Antibody variants against a RelE/ParE family toxin

The target was a type II toxin-antitoxin system RelE/ParE family toxin from Bacteroidota.

Target sequence (residues unprefixed): MAQRKIIWSRIAYLQRKNILLYWFERNQSNVFSKKLLKQTQQATKQLTKFPYLGKPTDIIDVRVYIMGDYSLFYRVFDLSIDVVTFWDNRQDPEILKILLSLNE

Starting antibody Fv (heavy chain H:, light chain L:, each numbered sequentially): VH: EVQLQESGPSLVKPSQTLSLTCSVTGDSRILGLRNWIRKFPGNKLEYMGYITLSKKTAYNPSLESRISITRDTSKNQYYLQLNSVTTEDTATYFCARDSTIRNDRYWGQGTTLTVSS VL: QAVVTQESALTTSPGETVTLTCRSSTGAVFPFQDVNWVQEKPDHLFTGLIGGTSNRMPGVPARFSGSLIGDKAALTITGAQTEDEAIYFCALWYGDIWVFGGGTKLTVL

All structures and binding changes here were computed, not observed in experiments.

1. The first variant combined H:R29->Y, H:I30->K, H:T52->K and L:F32->A. H:R29 had grazed K97, H:I30 had no stable partner, H:T52 had brushed P56, T57 and D58, and L:F32 had rested against Q39, A43, Y65 and M67. Predicted affinity was much lower than for the parent, the starting design. The complex could not be modelled reliably, perhaps because alanine left the ring's broad footprint uncovered.

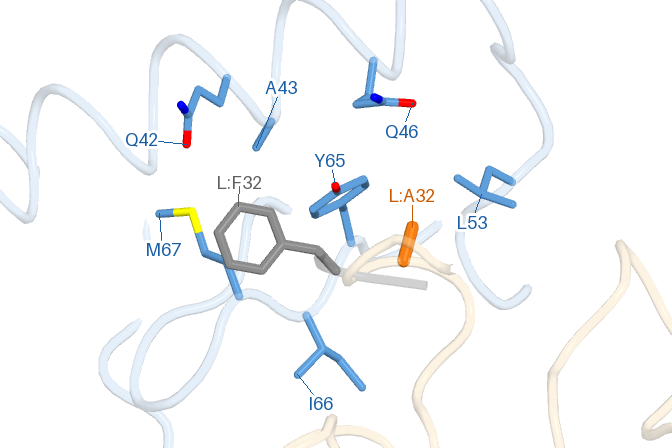
L:F32->A near A43, Y65 and M67, with the old side chain gray, the new one orange and target residues blue. Here and below, any dashes link polar atoms that lie close in one sampled model; the text goes by what most predictions agree on, which may be fewer bonds.

2. L:F32->Q came with L:W93->D. The tryptophan, in CDR-L3, had lain against L53, K55 and P56 and hydrogen-bonded to the backbone of Y52 and L53. This variant was predicted to bind far more weakly, and its position on the toxin was uncertain. Smaller polar groups probably could not replace the buried aromatic surface.

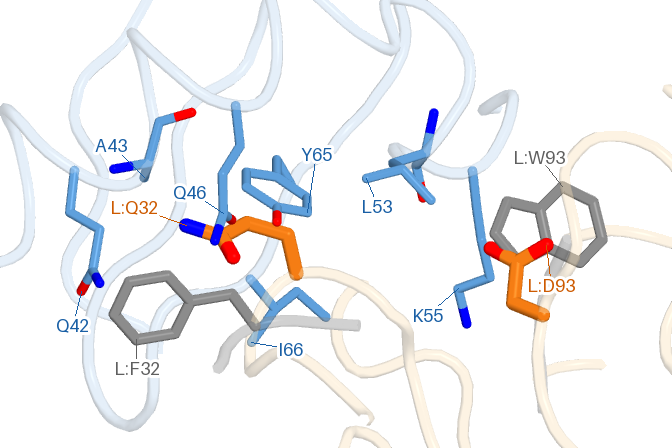
L:F32->Q and L:W93->D, laid onto the parent's pose, near L53, K55 and Y65.

3. L:F30->W enlarged a CDR-L1 ring that touched Q46, F50 and L53, while L:D96->E lengthened an acid salt-bridged to R63. The pair was predicted to be harmless, with no clear gain, so the parent stayed. Tryptophan kept only L53, glutamate merely skimmed Y52 and R63, and H:K56 reached P56. The salt bridge appeared dispensable here.

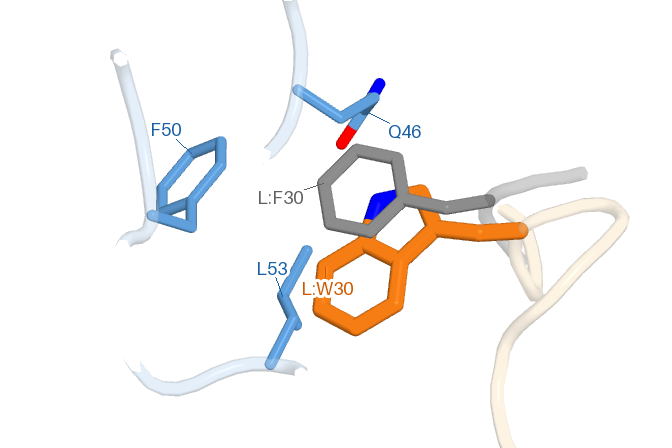
L:F30->W beside Q46, F50 and L53.

4. L:F30->H altered the same ring, alongside L:W98->M at a residue that leaned on K55. The result was expected to be a much weaker binder, and no dependable complex emerged. Histidine may have been too polar for F50 and L53, or methionine a poor substitute for a flat ring against the lysine.

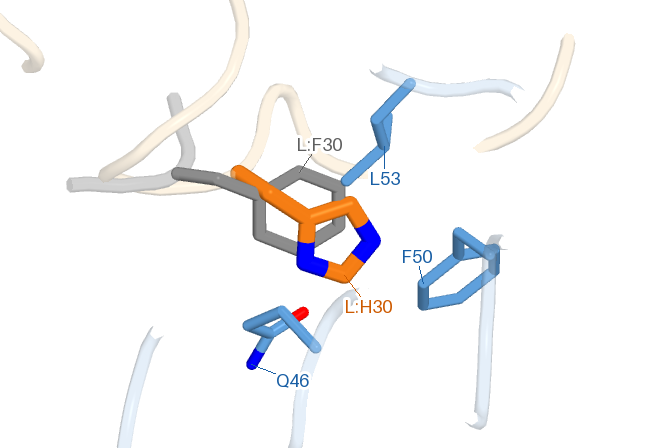
L:F30->H beside Q46, F50 and L53.

5. H:L53->R changed a CDR-H2 residue that touched D58 and hydrogen-bonded to it through its own backbone, and L:F32->R replaced the ring against Y65 and M67. Predicted affinity was far lower, with no trustworthy placement. A positive charge plausibly suited that largely nonpolar patch badly.

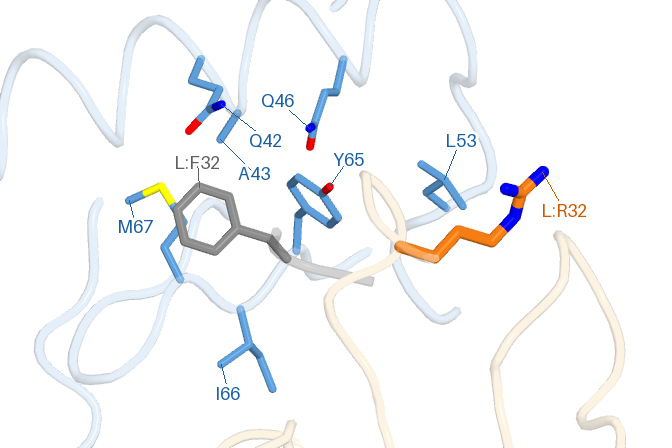
L:F32->R, laid onto the parent's pose, near A43, Y65 and M67.

6. H:I101->T shrank a CDR-H3 residue resting on L96, and L:F30->E put an acid where the ring had met F50 and L53. The variant was predicted to bind more weakly. Threonine found F73 and W87, but glutamate held no lasting contact, and L:F32 slid from Q39, A43 and M67 toward Q46. Losing the first ring may have unsettled its neighbour.

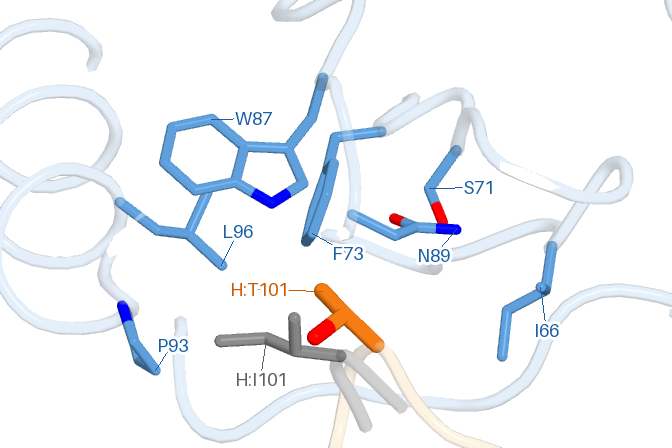
H:I101->T near F73, W87 and L96.

7. H:I101->Q changed the L96 contact again, together with L:P31->S at a proline that brushed Q42 and Q46. These swaps were predicted to be harmful. Glutamine touched P93 and L96, but serine had no regular partner, L:F30 left F50 and L53, and L:F32 traded Q39 for Q46. The rigid proline may have been positioning both rings.

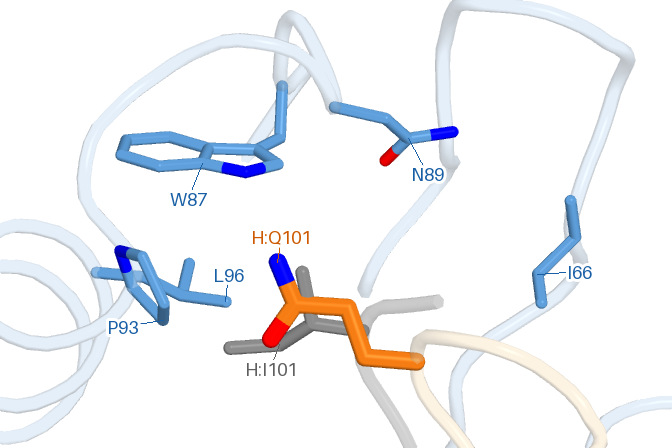
H:I101->Q near W87, P93 and L96.

8. H:G32->H and H:T52->H added rings where glycine had skimmed D58 and threonine had skimmed P56, T57 and D58. Predicted affinity was about the same, and the parent was retained. H:H52 settled on P56 and T57 and hydrogen-bonded to their backbone, while H:H32 stayed peripheral. H:L31 gained a backbone bond to D58, but H:L53 lost its own and H:I101 left L96, so gains and losses seemingly cancelled.

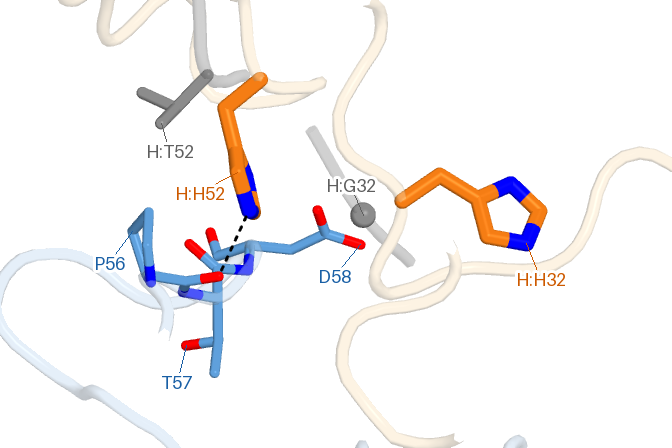
H:T52->H and H:G32->H beside P56, T57 and D58.

9. H:I30->F, H:R34->W and H:A58->G changed residues with no persistent target contact, while L:F30->G removed the ring on Q46, F50 and L53. This was expected to be a far weaker binder, and it could not be placed with confidence. The missing ring was the obvious suspect, though the other swaps could have distorted the heavy-chain loops.

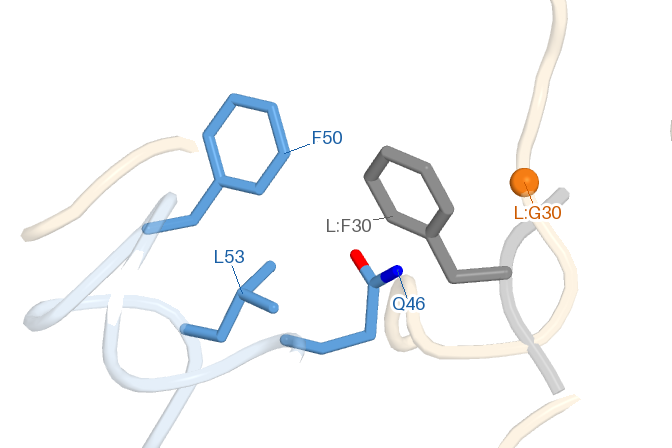
L:F30->G beside Q46, F50 and L53.

10. Next came H:L31->Q, H:G32->R, H:N103->Y and L:F32->L. The old residues had, respectively, rested on K97, grazed D58, grazed K55 and I66, and covered the Y65 patch. Predicted affinity was lower. Glutamine hydrogen-bonded to the D58 backbone, arginine stayed marginal, and tyrosine met I66. Leucine touched A43, Q46 and Y65 but missed Q39 and M67, suggesting that it only partly replaced the ring.

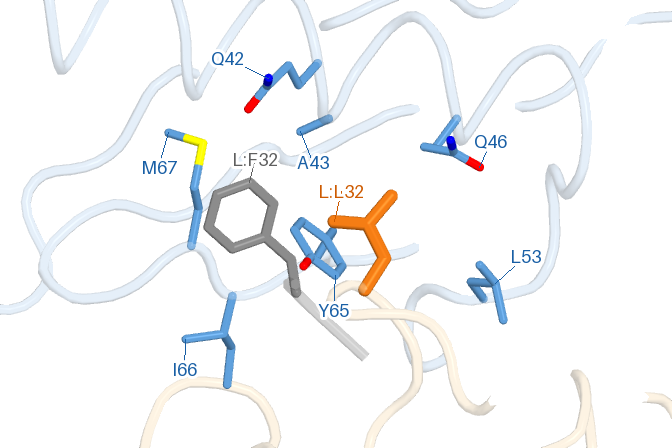
L:F32->L near A43, Q46, Y65 and M67.

11. L:D34->W replaced an acid salt-bridged to K55, and L:N55->H changed a CDR-L2 residue without a steady partner. The variant was predicted to bind more weakly. Tryptophan lay against K55, V64 and I66, histidine remained unengaged, and L:F32 lost A43. Extra packing apparently did not repay the lost charge pairing.

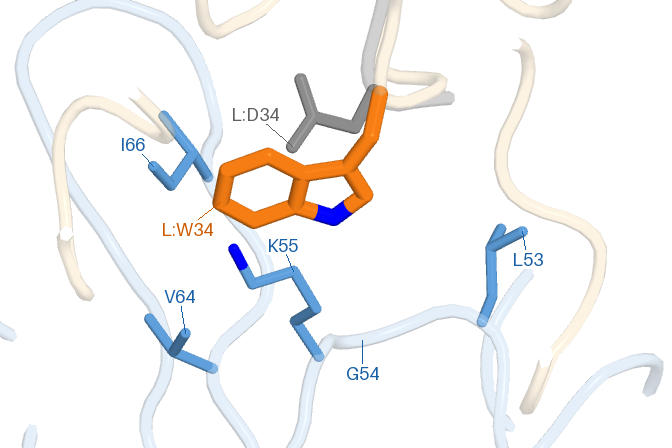
L:D34->W near K55, V64 and I66.

12. H:L33->D changed a leucine lying on P56, and L:G95->E a glycine in slight contact with Y52. Together they were predicted to be harmful. Aspartate hardly reached P56 and glutamate found no partner, although H:T52 moved onto the proline. An acid was probably a poor cover for that nonpolar ring.

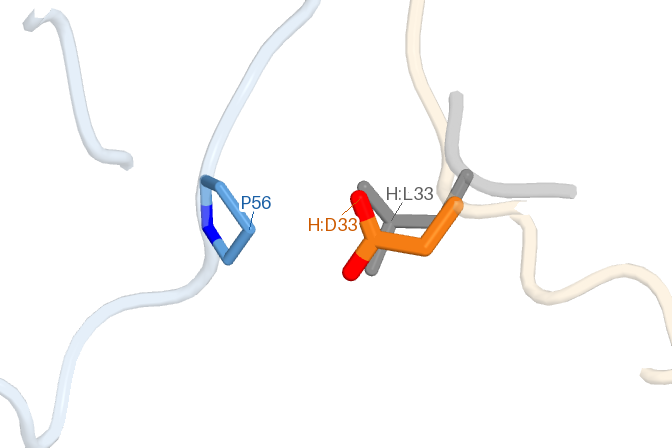
H:L33->D beside P56.

13. H:L31->F enlarged the CDR-H1 residue on K97, and H:R34->K changed one with no stable target contact. Predicted affinity was higher, and this variant became the parent. Phenylalanine spread over T57, L96 and L100, with its backbone hydrogen-bonded to D58, while H:I30 took over K97 and H:T100 met K55. H:K34 stayed unengaged, so added nonpolar burial was the likelier explanation.

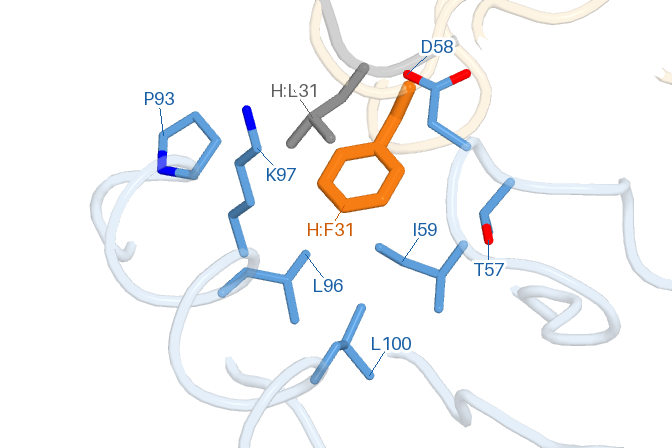
H:L31->F near T57, D58, L96 and L100.

14. The next swaps were H:I30->F, H:T52->V, H:D98->E and H:N103->R. H:I30 now rested on K97, H:T52 brushed T57 and D58, H:D98 brushed K55, and H:N103 brushed K55 and I66. The variant was predicted to bind more tightly, and all four swaps were carried forward. Phenylalanine kept K97, valine settled on P56, and the longer acid formed a salt bridge with K55. Arginine lay against I66 and hydrogen-bonded to its backbone. Any of these could have helped, despite H:R105 now sitting near the like-charged K55.

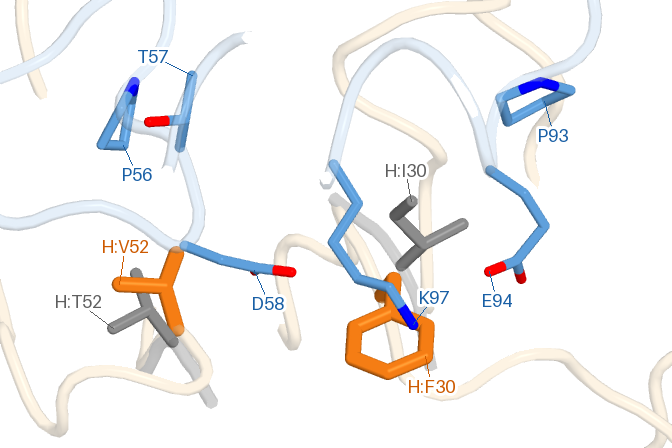
H:I30->F and H:T52->V near K97, P56, T57 and D58.

15. L:P31->R replaced the proline grazing Q42, and L:F32->G stripped the ring from Q39, A43, Y65 and M67. Predicted affinity was much lower than the parent's. Arginine found no lasting partner, and glycine only skimmed L53 and Y65. The vacated patch and a floppier loop were both plausible causes.

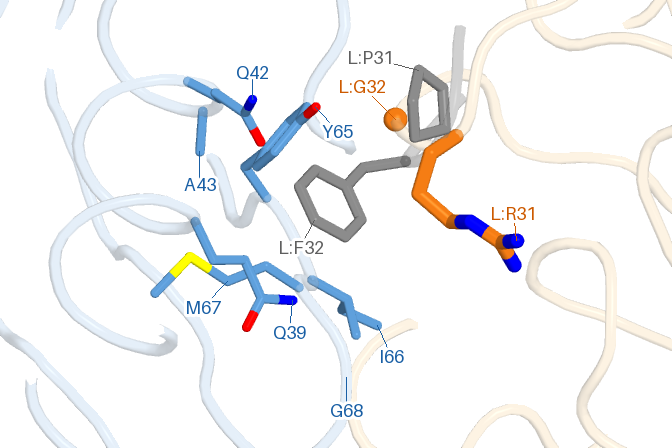
L:F32->G and L:P31->R near Q42, Y65 and M67.

16. H:I101->L reshaped a side chain that now touched F73, P93 and L96, while L:V29->I changed one with no consistent target contact. The result was expected to be a stronger binder and became the parent. Leucine lightly touched V64, I66, S71, F73, W87 and N89, and L:I29 remained unengaged. H:S54 gained I60, H:R102 gained I66 and H:L53 bonded to D58, but H:F31 left T57 and L100. These mixed shifts did not clearly explain the gain.

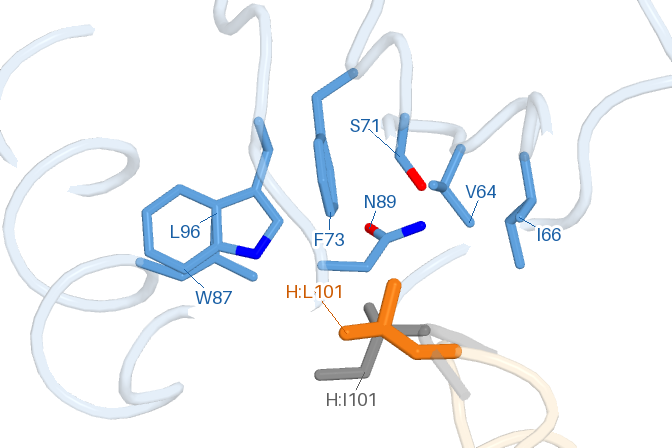
H:I101->L among V64, I66, F73 and W87.

17. L:F32->G removed the ring from Q39, Y65 and M67, and L:D34->S removed the acid paired with K55. The combination was predicted to be very harmful, so the parent stood. Glycine scarcely reached L53 and Y65, serine kept a hydrogen bond to K55, and H:R103 lost one to the N89 backbone. Giving up both packing and charge pairing probably explained the drop.

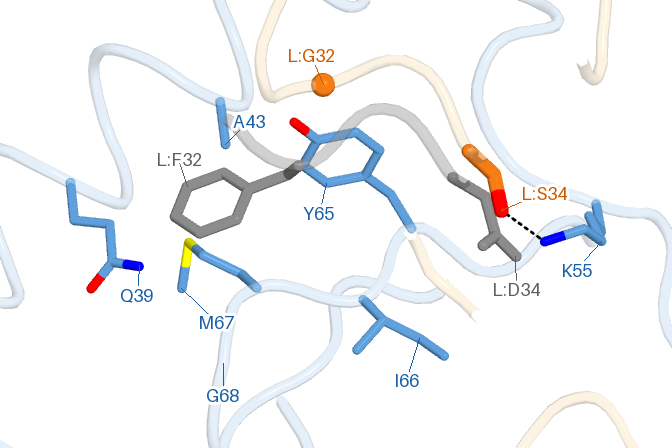
L:F32->G and L:D34->S near K55, Y65 and M67.

The best design was variant 16, which carried H:I30->F, H:L31->F, H:R34->K, H:T52->V, H:D98->E, H:I101->L, H:N103->R and L:V29->I. It had a confidently modelled interface and was predicted to bind far more tightly than the starting design.

Final sequence: VH: EVQLQESGPSLVKPSQTLSLTCSVTGDSRFFGLKNWIRKFPGNKLEYMGYIVLSKKTAYNPSLESRISITRDTSKNQYYLQLNSVTTEDTATYFCARESTLRRDRYWGQGTTLTVSS VL: QAVVTQESALTTSPGETVTLTCRSSTGAIFPFQDVNWVQEKPDHLFTGLIGGTSNRMPGVPARFSGSLIGDKAALTITGAQTEDEAIYFCALWYGDIWVFGGGTKLTVL

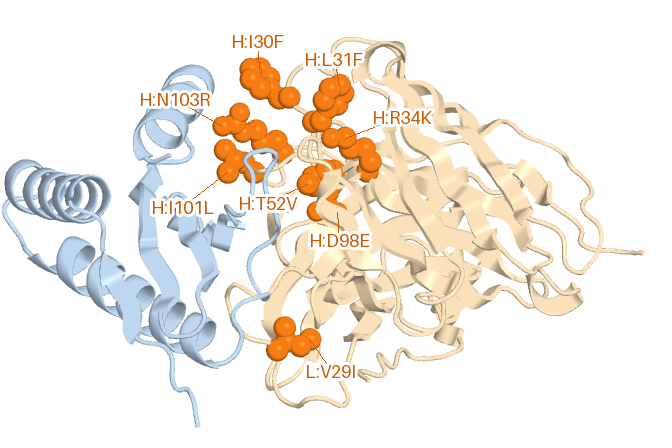
The final complex, with the target pale blue, the binder pale orange and the changed side chains as orange spheres.

No swap was tested alone, so the lessons for individual positions remained inferences. The predictions favored a light chain that kept its aromatic residues: L:F32 on Q39, Y65 and M67, L:F30 on Q46, F50 and L53, and L:W93 and L:W98 around K55. Tryptophan was tolerated at L:30, but every variant that replaced L:F32 had lower predicted affinity.

Along the target's loop from Y52 to D58, the predictions favored acids at L:34 and H:98 to pair with K55, nonpolar cover for P56 from H:L33, H:Y50 and H:V52, and the H:L53 backbone bond to D58. Predicted gains also came with phenylalanines at H:30 and H:31 near K97 and D58, leucine at H:101 near F73 and W87, and a long hydrogen-bond donor at H:103. The changes to avoid, by these predictions, were small or polar replacements for the light-chain rings, an acid at H:33, and the loss of L:P31 or L:D34.